# Designing a minibinder for a PqqA binding protein

The starting design was a 69-residue minibinder for which no convincing placement on the target emerged. That target was a PqqA binding protein from Hyphomicrobiales.

Target: MSGEAPPLSPAVVPRLPRGVRFSRDEARGRFVLLAPERILEPDEIAVEILRRIDGEATLGEIVDQLARDFAAPREEVAADVEEFLRGLNEKGMIEL

Starting binder: QLIGLSKAAKERLARTMYRRVKNGRPLPPSPPYGPEMIASVYNSKLSEEQKAELIAALEKADEEFRRRQ

Co-folded model of the target and the binder:
């Protein structure tokens, strides 16, 4: 288990699994990621990533949009987004 | 239960935005310019002067974004 996992393909299409929803909590005015036994509160940067997960956009397209919007180097955005998505995937909150 | 980019990733983003401000480049007109980005700046390794400079630039960019709406 040593060594780093290979990068995700830019062609991968992230999607929320059945039973997981990204939704606005109107009472608090914040977004939440709802799952059957837990509620996760994404920070606003994670919200920007999650907003672009529609089951049709590829990882590459999502990274392109975020790099433009954050005014950040694409390769750094790609690594950061991938790390975030892998963390969610380990929690069962995203399919890759 | 809070989820997000790692602390390191948020600090990299803050430094990147600071570099653009310091070099006279505009921040893009699209968010994210809200409380979590502000908190990330405060938690960064930037000096207090650098933090104040970046926060002022983020507030200006947010105002410009809202004015265009």
């Amino acid at each position: 288990m040593s060594g780093e996992a290979p990068p995700l393909s830019p062609a991968v299409v992230p999607r929320l699994p059945r039973g997981v929803r990204f939704s606005r909590d109107e009472a608090r005015g914040r977004f939440v990621l709802l799952a059957p036994e837990r509620i996760l509160e994404p920070d606003e940067i994670a919200v920007e990533i999650l907003r672009r997960i529609d089951g049709e956009a590829t990882l590459g397209e999502i990274v392109d949009q975020l790099a433009r919007d954050f005014a950040a180097p694409r390769e750094e955005v790609a690594a950061d987004v991938e790390e975030f998505l892998r963390g969610l995937n380990e929690k069962g909150m995203i399919e890759l | 239960q809070l989820i997000g980019l790692s602390k390191a990733a948020k600090e990299r983003l803050a430094r990147t935005m600071y570099r653009r401000v310091k070099n006279g480049r505009p921040l893009p007109p699209s968010p994210p310019y809200g409380p979590e980005m502000i908190a990330s700046v405060y938690n960064s390794k930037l000096s207090e002067e650098q933090k104040a400079e970046l926060i002022a630039a983020l507030e200006k960019a947010d105002e410009e974004f809202r004015r265009r709406q």

All structures and binding changes here were computed, and none was checked by experiment. Each mutant was built on the best design up to that point, the baseline, and mutations always refer to the binder.

1. L13G/E36T seemed to leave predicted affinity lower. Neither design settled on the target, so contacts offered no explanation, though glycine generally destabilizes helices like the one holding position 13.

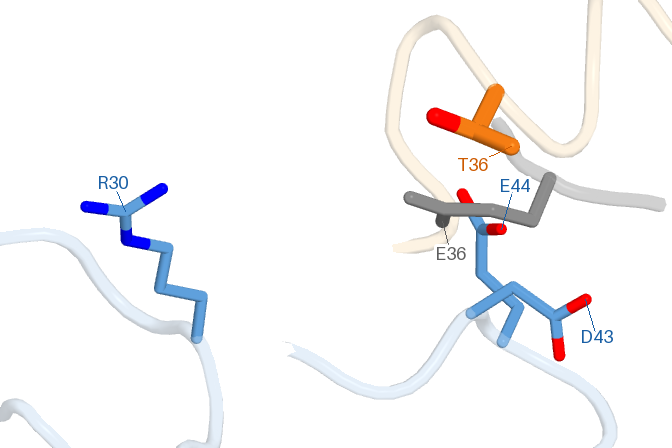
E36T near target R30, D43 and E44, with the old side chain gray, the new one orange and target residues blue. These views use one predicted model apiece and draw its polar contacts as dashes; the text follows the consensus of the predictions, so the two can differ.

2. Introduced into the baseline, R19E produced no net change in predicted binding. It reversed a charge on the first helix, but the placement remained uncertain and the mutation was not kept.

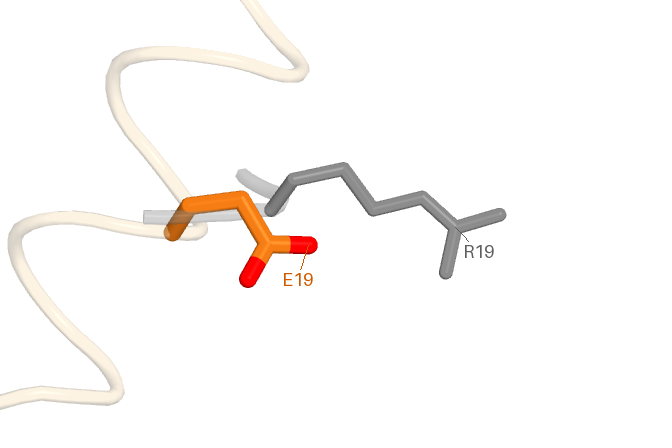
R19E, with no target residue close enough to show.

3. The A9V/L13I mutant was a weaker predicted binder than the baseline. Both new side chains branch at the beta carbon, which can strain a helix, but there was still no dependable interface to interpret.

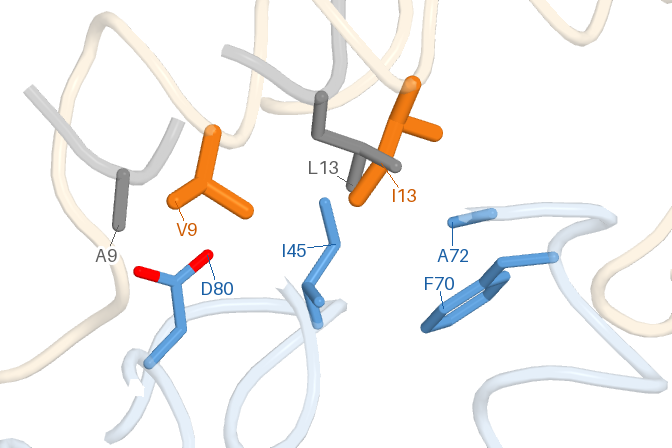
A9V and L13I with target I45, F70, A72 and D80.

4. When T16N/R20H/E36S went in, predicted affinity rose, and this became the baseline. A definite pose appeared. On the binder's first helix, N16 lay against target A72 and H20 against A71. On the second, S36 hydrogen-bonded to target D43 and, through backbone, to E44. Removing a glutamate beside these acids may have eased repulsion, although E36T had not rescued mutant 1 and no mutation here was tested alone.

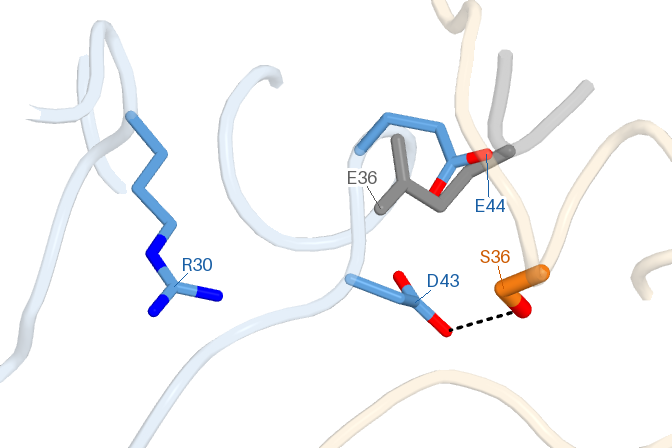
E36S with target R30, D43 and E44.

5. P32A/N43K appeared to raise predicted affinity and was carried forward. In the binder's loop, P32 had made no lasting contact, whereas A32 nestled against target E48 and F70. Binder position 43 stayed off the interface. Elsewhere, binder I3 reached target F84, K10 reached D43 and Y33 hydrogen-bonded to the D69 backbone, while binder L5 left I49 and M37 lost a backbone hydrogen bond to E44. Replacing the rigid proline may have let the loop reseat, but the lysine could also have contributed.

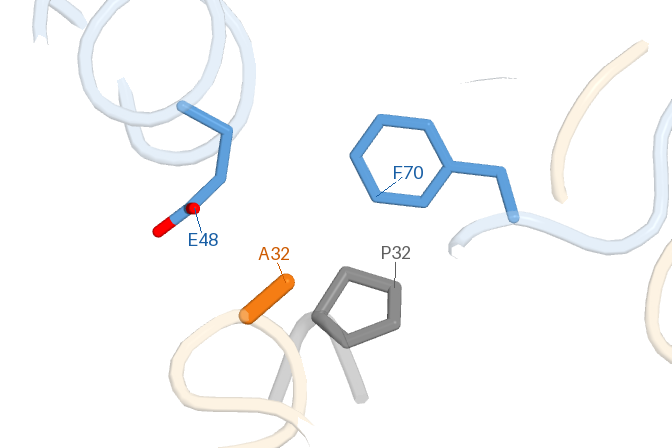
P32A with target E48 and F70, the old binder superimposed on the new pose.

6. In the baseline, L2M/I3E/G4L produced a large loss in predicted binding, and the pose became unreliable. Binder L2 had rested on target E41, and G4 had only grazed the surface. Between them, I3 had paired its backbone with target E41 and D43 while its side chain lay on L40, P42 and F84. Putting a charge on that hydrophobic patch was a plausible cause, though its neighbors changed too.

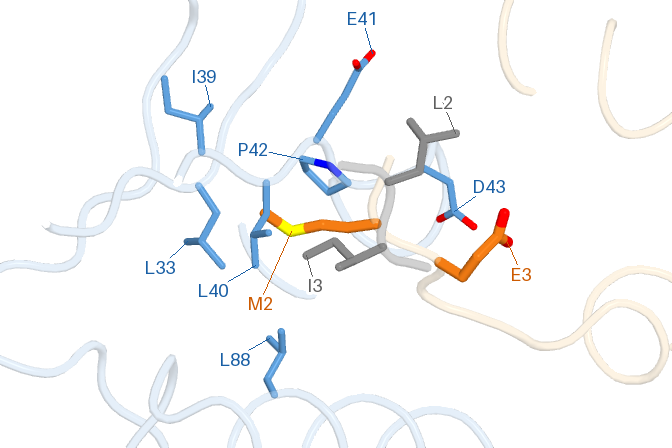
L2M and I3E, superimposed on the earlier pose, with target L33, residues 39 to 43 and L88.

7. Set against the baseline, I3A/G4S was predicted to bind more weakly. Binder A3 kept the backbone pairing and touched target L40 and P42, but fell short of F84. New contacts, including binder S4 on target D43 and L5 on I49, apparently did not compensate. Position 3 may need bulk as well as hydrophobicity.

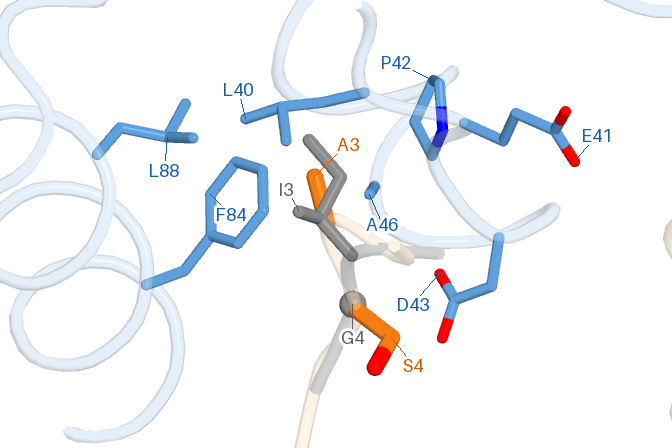
I3A and G4S with target residues 40 to 43, A46, F84 and L88.

8. With K10F in the binder, predicted affinity fell. The lysine, on the first helix, had lain against target D43 and I45 and formed a salt bridge with D43. Phenylalanine found no stable contact, and binder L5 slipped off target F84. Binder Y33 and S36 gained some packing, but this single mutation suggested that the acidic site preferred a positive partner.

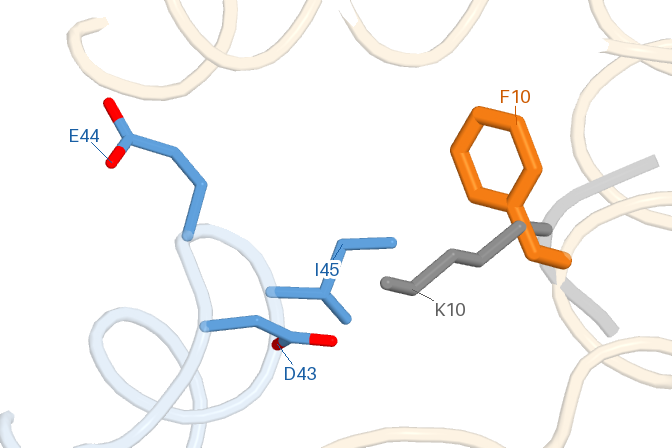
K10F with target D43, E44 and I45.

9. L2R/P28R seemed to leave predicted affinity much higher, and it became the baseline. In the binder's loop, P28 had only brushed target R68 and D69. R28 formed a salt bridge with D69 and packed against R68 despite their like charges. Binder R2 touched target E41 more lightly than leucine had. The salt bridge looked the likelier explanation, though the two mutations arrived together.

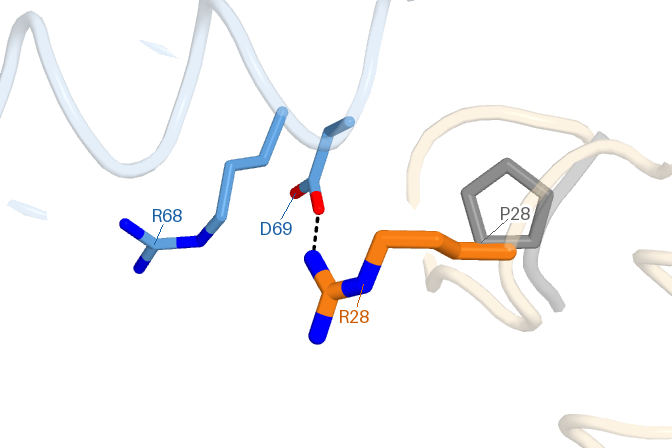
P28R with target R68 and D69.

10. Introduced together, R28P/K60A produced a loss in predicted binding. The restored proline touched target D69 but could not form the salt bridge, and it lost the packing on R68. Position 60, on the binder's third helix, had no persistent contact either way. This supported a role for R28 without excluding an indirect cost from K60A.

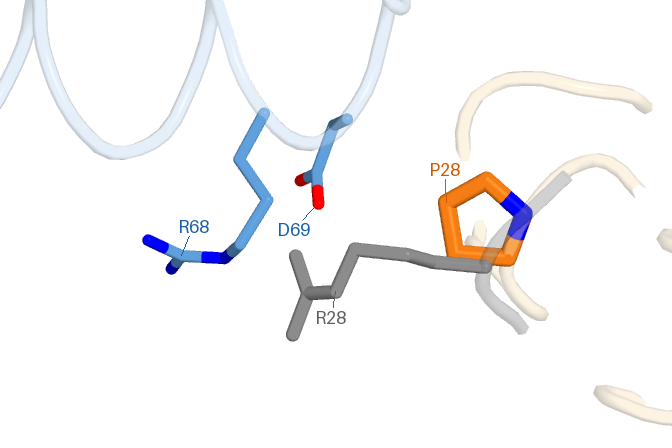
R28P with target R68 and D69.

11. The R28P/D62R mutant was a weaker predicted binder than the baseline. The bridge to target D69 vanished again, while binder R62, on the third helix, formed a new one with E44 where aspartate had made no contact. Other contacts shifted: binder A9 gained target D80, for example, but L13 left I45 and M17 left F70. The new bridge evidently did not cover these losses.

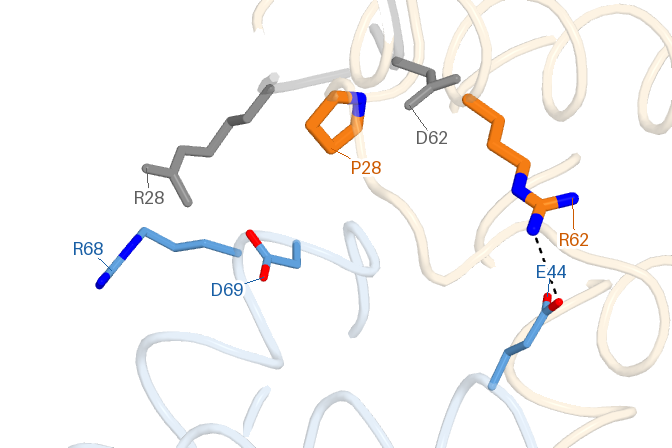
R28P and D62R with target E44, R68 and D69.

12. When L5E/S36H went in, predicted affinity fell sharply. Binder L5, just past the opening strand, had covered target I45, A46 and F84. Glutamate kept I45 and the backbone hydrogen bond to D43, but lost A46 and F84 and sat beside the negative D80. Position 36 only skimmed target E44 before and after, so lost packing and charge repulsion at position 5 seemed the likelier causes.

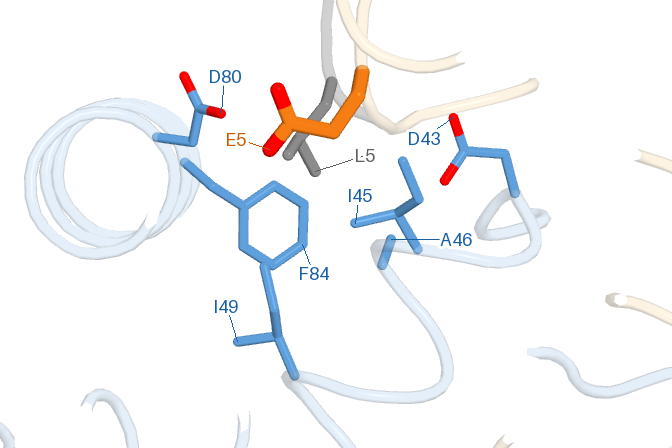
L5E with target D43, I45, A46, I49, D80 and F84.

13. I3D/P31Y appeared to leave predicted affinity far lower, with no trustworthy pose. Binder I3 had rested on target L40, P42 and F84, and P31 on R51. As in mutant 6, an acid at position 3 accompanied the loss of the pose, although the bulky tyrosine in the loop may have shared the blame.

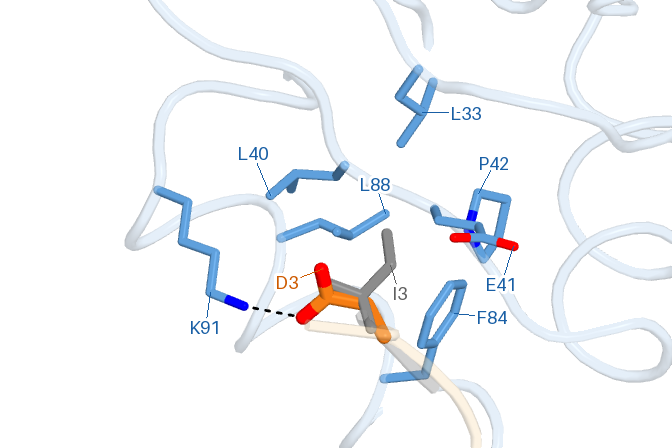
I3D with target L33, L40, E41, P42, F84, L88 and K91.

14. Added to the baseline, Q50E produced no net change in predicted binding and was dropped. Binder A9 picked up target D80, but neither side chain at position 50, on the third helix, engaged the target, which probably explained the indifference.

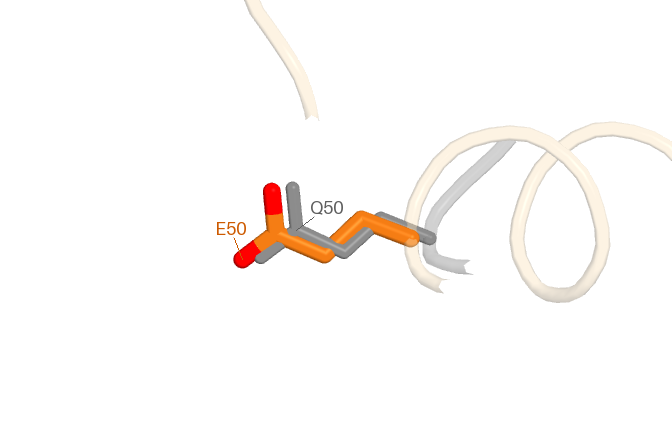
Q50E, with no target residue within drawing range.

15. The L58M mutant was a stronger predicted binder and replaced the baseline. Neither residue at this third-helix position held a contact with the target, though binder M37 newly packed against target I45. Flexible methionine may have adjusted how the helices fitted together, but the contacts gave no direct explanation.

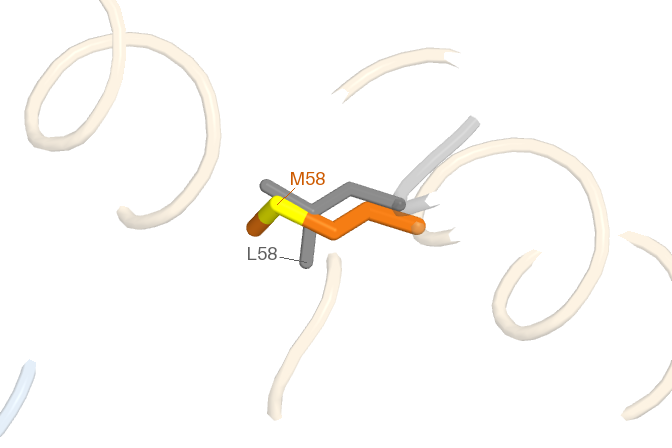
L58M, with no target residue near enough to draw.

16. With L5P/H20Y in the binder, predicted affinity fell. Proline has no backbone NH, and binder P5 lost the hydrogen bond to target D43. It also gave up A46, D80 and F84, keeping only I45. Binder Y20 rested on target A71 just as histidine had, which pointed toward position 5 without proving it.

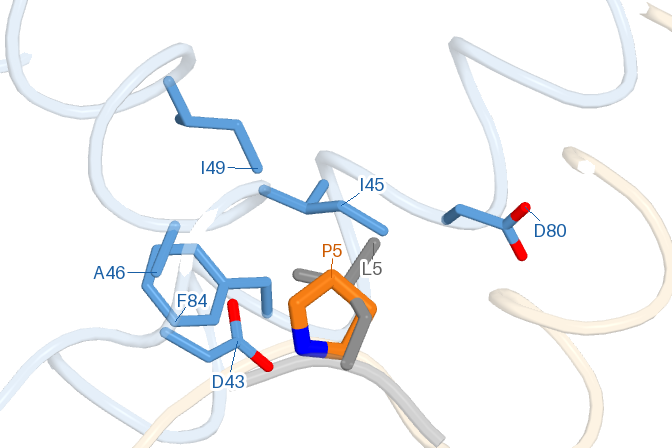
L5P with target D43, I45, A46, I49, D80 and F84.

The best design was mutant 15, carrying L2R/T16N/R20H/P28R/P32A/E36S/N43K/L58M. It had a well-defined modelled interface and was predicted to bind far better than the start.

Final binder: QRIGLSKAAKERLARNMYRHVKNGRPLRPSPAYGPSMIASVYKSKLSEEQKAELIAAMEKADEEFRRRQ

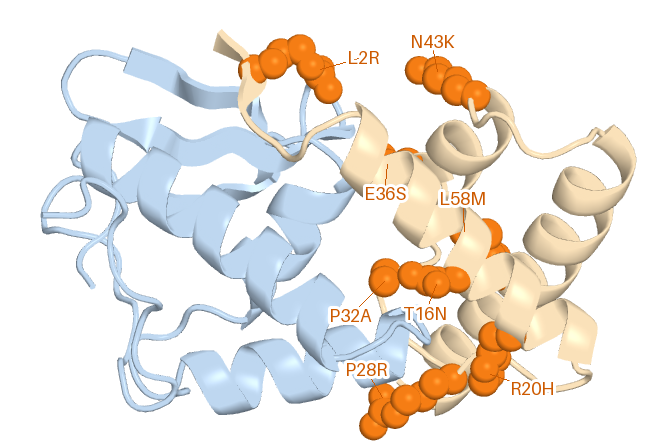
The final complex, with the target pale blue, the binder pale orange and side chains changed from the start as orange spheres.

For this target, the predictions favored a short binder strand paired with the backbone of target E41 and D43, supported by sizable hydrophobic side chains: I3 on target L40, P42 and F84, and L5 on I45, A46 and F84. Binder L13, M17, A32 and M37 extended that packing around target I45 and F70, while N16 and H20 covered A72 and A71.

Around this core, they favored positive side chains facing the target's acids: binder K10 at D43 and E44, R28 at D69 and, though it was never varied, R12 at D80. The changes to avoid, mostly inferred from combined mutations, were an acid or alanine at binder position 3, an acid or proline at 5, phenylalanine at 10 and proline at 28.